Q: The target is TsaE, a tRNA threonylcarbamoyladenosine biosynthesis protein from Bacillota: MYKYISKNEKETNEFAKKISKALKKGYVISLKGEMGAGKTTFTKMIADSLNIKDNVTSPTFSLVNTYYGNIELNHLDLYRLEDESEVETIDIDNYYYPSGVTIVEWAERALNYLPRDYIEISINKLGETEREFVIEGKNNKEKELIERLK

The starting nanobody, numbered sequentially, is: QVQLQESGGGLVQPGSSLRLSCAASGFTFDDYNMHWVRQAPGKGPEWVSIIRGYNGRTNYATSVKGRFSISRDNPSKTLYLQMNSLRPEDSAVYYCARTDTPKRRNVGPLDFAYRGQGTQVTVSS

Predicted complex (target, then binder):
């Protein structure tokens, strides 16, 4: 288990930089947390650290936004899914077995499609600006990421 | 240049069967997942089915599961949709479709880069 407690946005950005340096091509990261936990903000911070110059926004009216920086970043938001099979219409395998990295918000809306060895990062709101980030280490890729965060 | 051409539509009675075909050209057909999408008058597009290129696995919209069967013949670059037990609510223009992923930057549901002209299916008594 790996935990990082951030007291403010500056410390959250520092953690986003650590995550960005530890990413490997093929990683699929599920950001888990309640609405307002900061999933999109954290994704923006990661994208900035990857030298993505585009304005990274939640794909409110699309399922996927793809960006190119140091590596390809696929940003998915499944909040608005009404049926999990809707991910079939975007050929989800391209994003869940990516050539770069995928970050997905609300992946539980289509849980059956996630690869077996995906990385879950839980974001818990502890206060107005305080966040707890948790990686359980439940699979080989989570354990690998934890080791790379050192 | 990617081309898709649907055929096999028609006017049929409820409970009938129809088989749709889609001729594909201009790309390595075997490498791509292929889809059927339909659109009834005054409604938005509705995804119907997928068949994967490399492993042939399929899936269906709940509204057609158990009645429709998607298949492909890679040597002839042809996609099929077998439609059984047709209902009036299946009346629509049917399109075969392919995505342009991963090349597109912003992809939404039902945002297929390539579709044919469609084939009309009308189910009425």
């Amino acid at each position: 288990m790996y935990k990082y407690i951030s007291k403010n946005e500056k410390e959250t950005n520092e953690f986003a930089k650590k995550i960005s340096k530890a990413l490997k091509k093929g990683y699929v990261i599920s950001l888990k947390g309640e609405m307002g936990a900061g999933k999109t903000t954290f994704t923006k911070m990661i994208a900035d650290s990857l030298n993505i110059k585009d304005n990274v926004t939640s794909p409110t009216f699309s399922l996927v936004n793809t960006y190119y920086g140091n590596i390809e970043l696929n940003h998915l938001d499944l909040y608005r899914l009404e049926d999990e099979s809707e991910v079939e219409t975007i050929d989800i395998d391209n994003y869940y077995y990516p050539s770069g990295v995928t970050i997905v918000e609300w992946a539980e809306r289509a849980l059956n499609y996630l690869p077996r060895d995906y990385i879950e990062i839980s974001i818990n709101k502890l206060g107005e600006t305080e966040r707890e980030f948790v990686i359980e280490g439940k699979n080989n890729k989570e354990k690998e990421l934890i080791e790379r965060l050192k | 240049q990617v081309q898709l051409q649907e055929s096999g539509g028609g006017l049929v009675q409820p409970g009938s069967s129809l088989r749709l075909s889609c001729a594909a050209s201009g790309f390595t057909f075997d490498d791509y997942n292929m889809h059927w999408v339909r659109q009834a008058p005054g409604k938005g597009p509705e995804w119907v089915s997928i068949i994967r290129g490399y492993n042939g696995r399929t899936n269906y919209a709940t509204s057609v599961k158990g009645r429709f069967s998607i298949s492909r013949d890679n040597p002839s670059k042809t996609l099929y949709l077998q439609m059984n037990s047709l209902r009036p609510e299946d009346s629509a223009v049917y399109y075969c479709a392919r995505t342009d992923t991963p090349k597109r930057r912003n992809v939404g549901p039902l945002d297929f880069a390539y579709r044919g002209q469609g084939t009309q299916v009308t189910v009425s008594s």

A: Every structure and binding effect here is a computed best guess, not a measurement.

Q: Rate R105Y with L110V: helps, hurts, or neutral?

A: Hurts badly, by prediction. Binder R105, in CDR3, has a salt bridge to target D54 and a backbone hydrogen bond to target T66, while binder L110 rests on target T89. The variant has no reliable pose, and neither edit can be singled out.

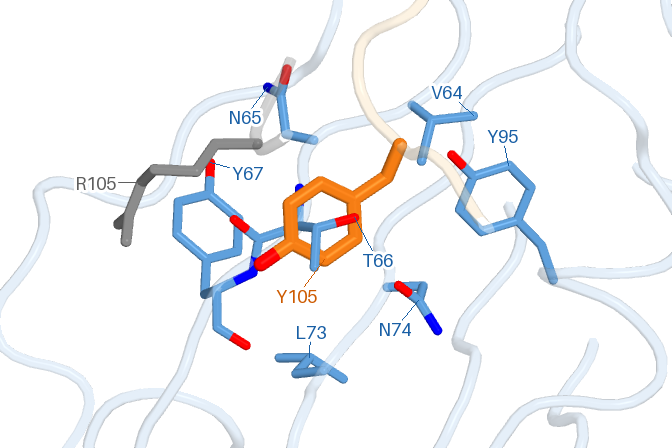
R105Y overlaid on the earlier pose near target T66, with the old side chain gray, the new orange and target residues blue. Throughout, dashed lines are the polar contacts of just the one model drawn; the description keeps to bonds found in a majority of the models.

Q: Is the V107T design's predicted binding stronger or weaker?

A: Much weaker. Binder V107 pairs its backbone with target V64 and leans on target I90. Threonine is similar in size but yields no dependable pose, perhaps because its hydroxyl suits this greasy spot poorly.

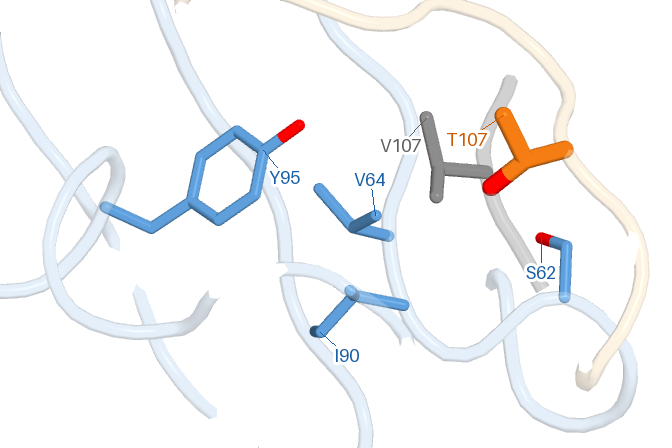
V107T near target V64 and I90.

Q: Do T99F and R104Q make this a better binder?

A: Yes, in the prediction, and both enter the running best. Binder position 99 trades a hydrogen bond to target D91 for broader packing across target T89, I90 and D91. Binder position 104 only grazes target T66 either way. The ring is the likelier cause, though it isn't isolated.

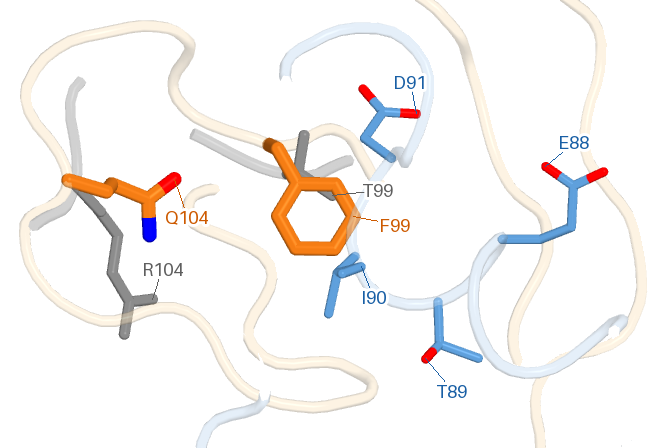
T99F and R104Q, with target T89, I90 and D91.

Q: Tell me if N59R with V107F compromises binding.

A: Yes, predicted binding suffers severely. Binder N59, in CDR2, hydrogen-bonds to target E88 and Y113, and binder V107 sits against target I90. Either larger replacement might crowd the interface, but there is no trustworthy pose to show it.

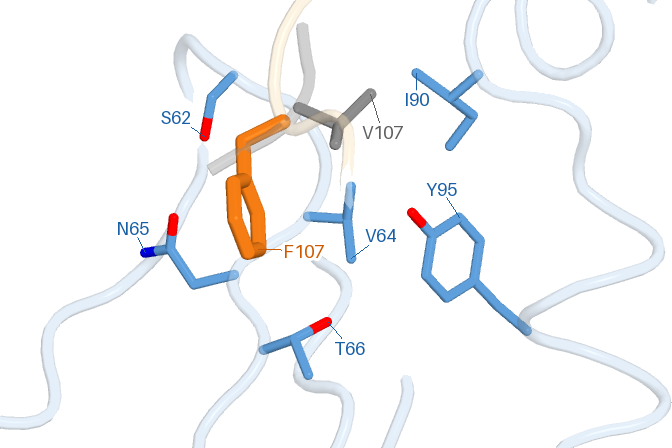
V107F near target V64, I90 and Y95.

Q: How does L110N rate: helpful, harmful, or neutral?

A: Very harmful, as modelled. Binder L110 meets target T89 through packing and a backbone hydrogen bond. With asparagine the placement becomes uncertain, suggesting that the nonpolar side chain matters too.

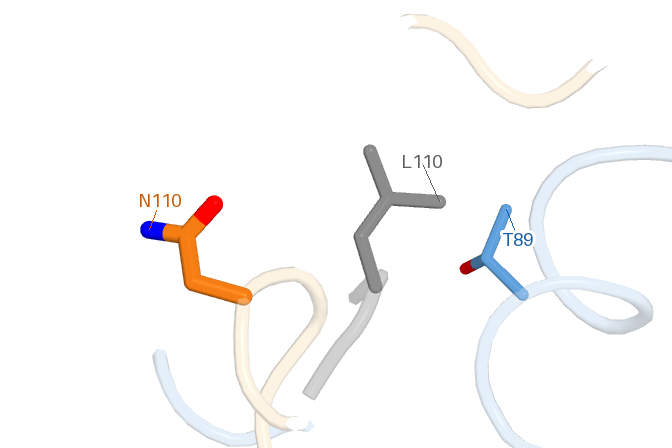
L110N overlaid on the earlier pose beside target T89.

Q: Pick the word for binding with N33K and F99L: stronger or weaker?

A: Far weaker, the prediction says. Binder N33, in CDR1, hydrogen-bonds to target D91, which binder F99 also touches. Lysine could in principle pair with that acid, yet no convincing complex forms. Either edit could be responsible.

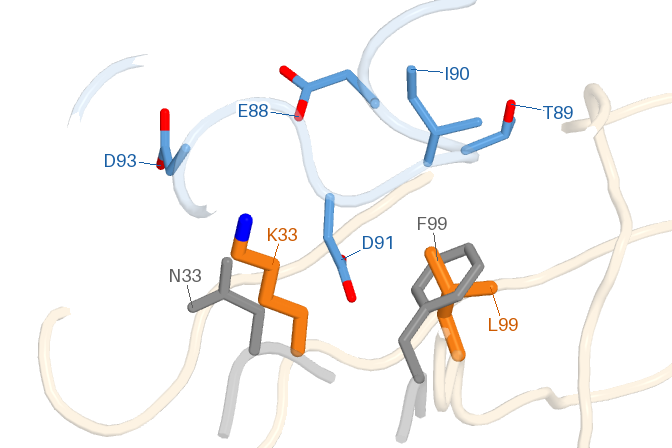
N33K and F99L near target T89, D91 and D93.

Q: Does N33L alone make a better binder?

A: No, a much worse one is predicted, with no settled pose. Leucine's side chain cannot replace asparagine's hydrogen bond to target D91, and may leave that charge poorly satisfied.

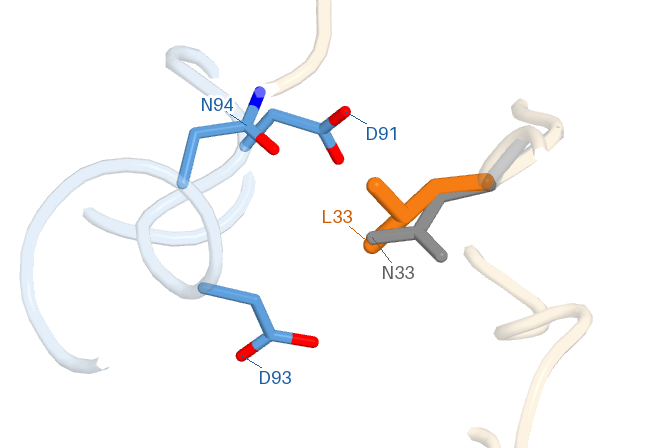
N33L overlaid on the earlier pose near target D91 and D93.

Q: Does F99V compromise binding?

A: Yes, heavily, by prediction. The binder's ring spans target T89 to D91, while valine gives no reliable placement. Lost reach may contribute, but the similarly small starting threonine holds a pose, perhaps because it can hydrogen-bond to target D91.

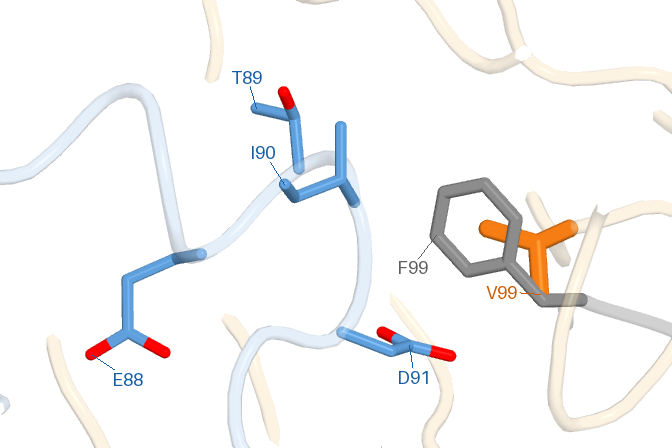
F99V near target T89, I90 and D91.

Q: Rate R52G with L110M: helps, hurts, or neutral?

A: Hurts greatly, as computed. Binder R52, in CDR2, forms salt bridges with target E88 and D93, and glycine makes no lasting contact. Binder R57 takes over those acids without rescuing the design. Binder M110 keeps leucine's contacts with target T89, so losing R52 is the more plausible cause.

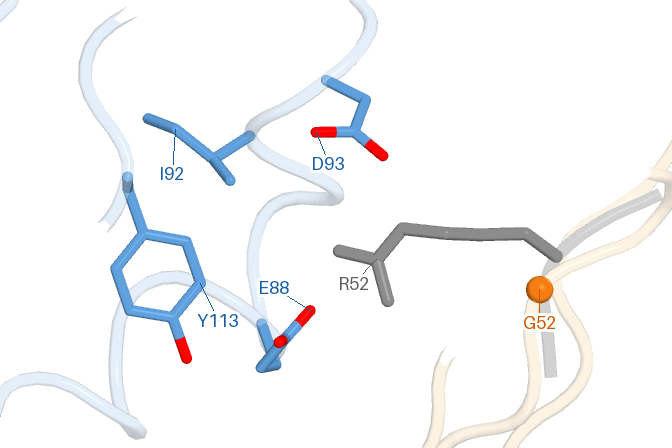
R52G near target E88 and D93.

Q: Is binding with G108L stronger or weaker?

A: Neither; it is predicted to be about equal. The binder's glycine skims target S62, T89 and I90, and leucine settles against S62. Packing gained elsewhere may be offset by losses, including binder N59's hydrogen bond to target E88. The running best keeps glycine.

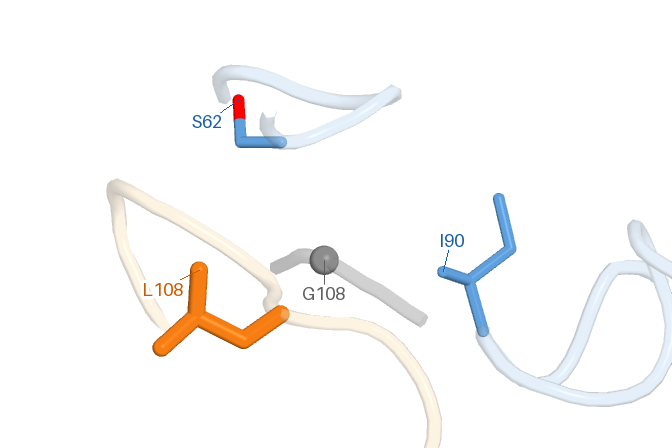
G108L near target S62 and I90.

Q: Does Y54D improve the binder?

A: No, it is expected to be far worse. Binder Y54, in CDR2, only brushes target D93, so lost contact explains little. The variant's pose is uncertain, but aspartate plausibly repels this acidic patch.

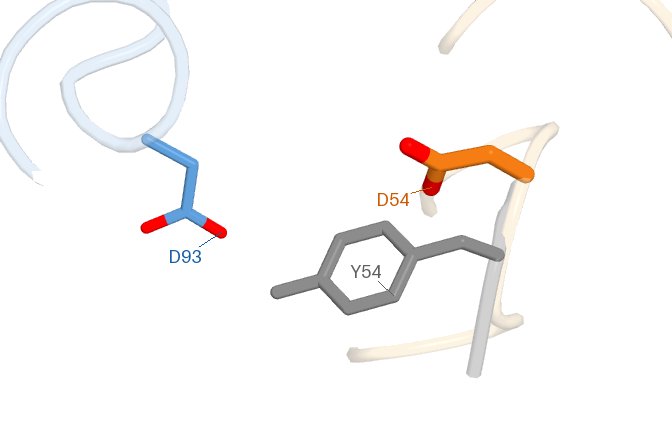
Y54D beside target D93.

Q: Tell me if D111Q compromises binding.

A: It doesn't; it strengthens predicted binding and joins the running best. Binder D111 scarcely reaches target T89, and glutamine has no persistent contact. Small gains and losses elsewhere don't explain the result, though removing a negative charge near an acidic surface might.

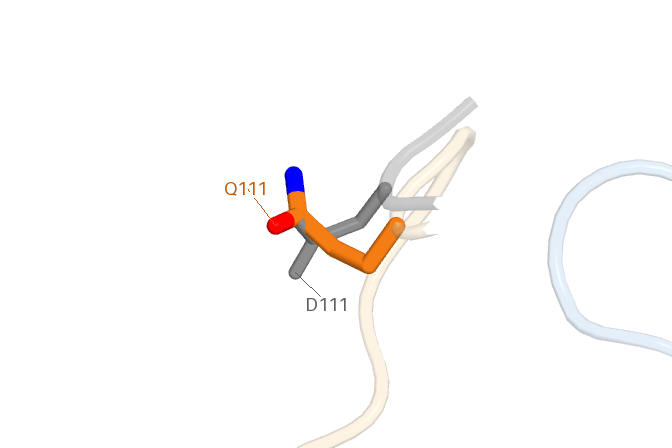
D111Q, with no target residue close enough to draw.

Q: Does K103P help, hurt, or do neither?

A: It helps, by prediction, and is carried forward. Binder K103 gives up a salt bridge to target E72, while proline nestles against target N94 and Y95 and makes a backbone hydrogen bond to target Y68. Binder H35 and N59 regain hydrogen bonds to target D91 and E88, respectively. Proline may hold CDR3 in a suitable shape.

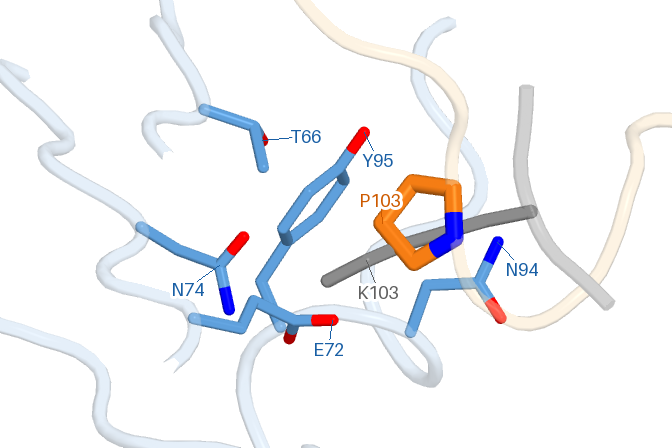
K103P near target E72, N94 and Y95.

Q: Pick the word for binding with P103T: stronger or weaker?

A: Weaker, as modelled. Threonine loses proline's contacts and merely grazes target T66. Binder T101's hydrogen bond to target N94 and binder R105's salt bridge to target D54 also go, consistent with proline organizing the loop.

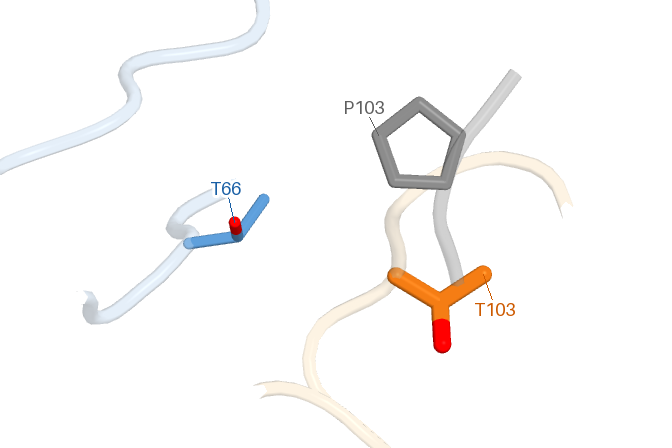
P103T near target T66, with the old binder overlaid on the new pose.

Q: Does I50H make this a better binder?

A: No, a far worse one, in the prediction. Binder I50, in CDR2, lies against target E88. Histidine gives no dependable pose, possibly because a polar ring fits that space poorly.

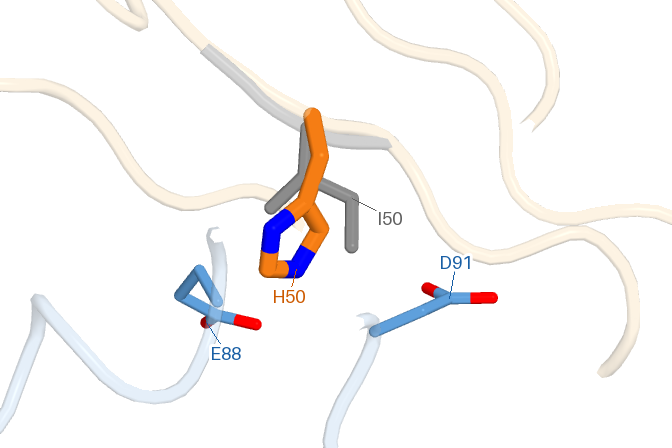
I50H overlaid on the earlier pose near target E88 and D91.

Q: Tell me if F99R with T101P compromises binding.

A: Yes, predicted binding falls sharply, and no clear pose remains. The edits remove the binder's ring over target T89 to D91 and the threonine that hydrogen-bonds to target N94. Proline might also distort the loop here, but the effects can't be separated.

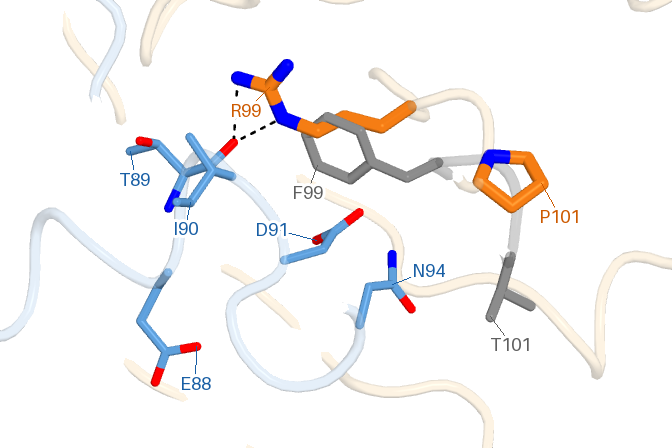
F99R and T101P near target T89, D91 and N94.

Q: Which design is best overall?

A: The one carrying T99F, K103P, R104Q and D111Q, which has a confidently modelled interface and is predicted to bind far better than the start: QVQLQESGGGLVQPGSSLRLSCAASGFTFDDYNMHWVRQAPGKGPEWVSIIRGYNGRTNYATSVKGRFSISRDNPSKTLYLQMNSLRPEDSAVYYCARFDTPPQRNVGPLQFAYRGQGTQVTVSS

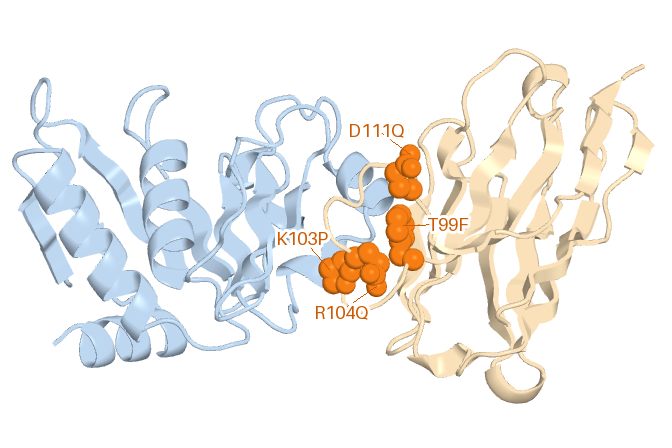
The whole final complex, target pale blue and binder pale orange, with side chains that differ from the start as orange spheres.

Q: What does this target want from a binder?

A: The predictions favor polar partners for the target's acidic stretch: binder N33 and H35 at target D91, binder R52 at target E88 and D93, and binder N59 at target E88 and Y113. Alongside these they favor nonpolar packing, with binder W47, I50, L110 and an aromatic F99 covering target E88 to D91.

Elsewhere in CDR3, they favor proline at 103 against target N94 and Y95, with binder T101 reaching target N94 and binder R105 reaching target D54. Valine is preferred to threonine at binder 107, although it is not among the final design's main contacts. Binder 108 tolerates leucine, and 111 does better as neutral glutamine.

They disfavor acidic side chains at binder 54 and 111, polar replacements at 50 and 110, leucine at 33 and valine at 99. Positive charge alone appears insufficient, since the designs with lysine at 33 or arginine at 59 or 99 all fare far worse, though each carries a second edit.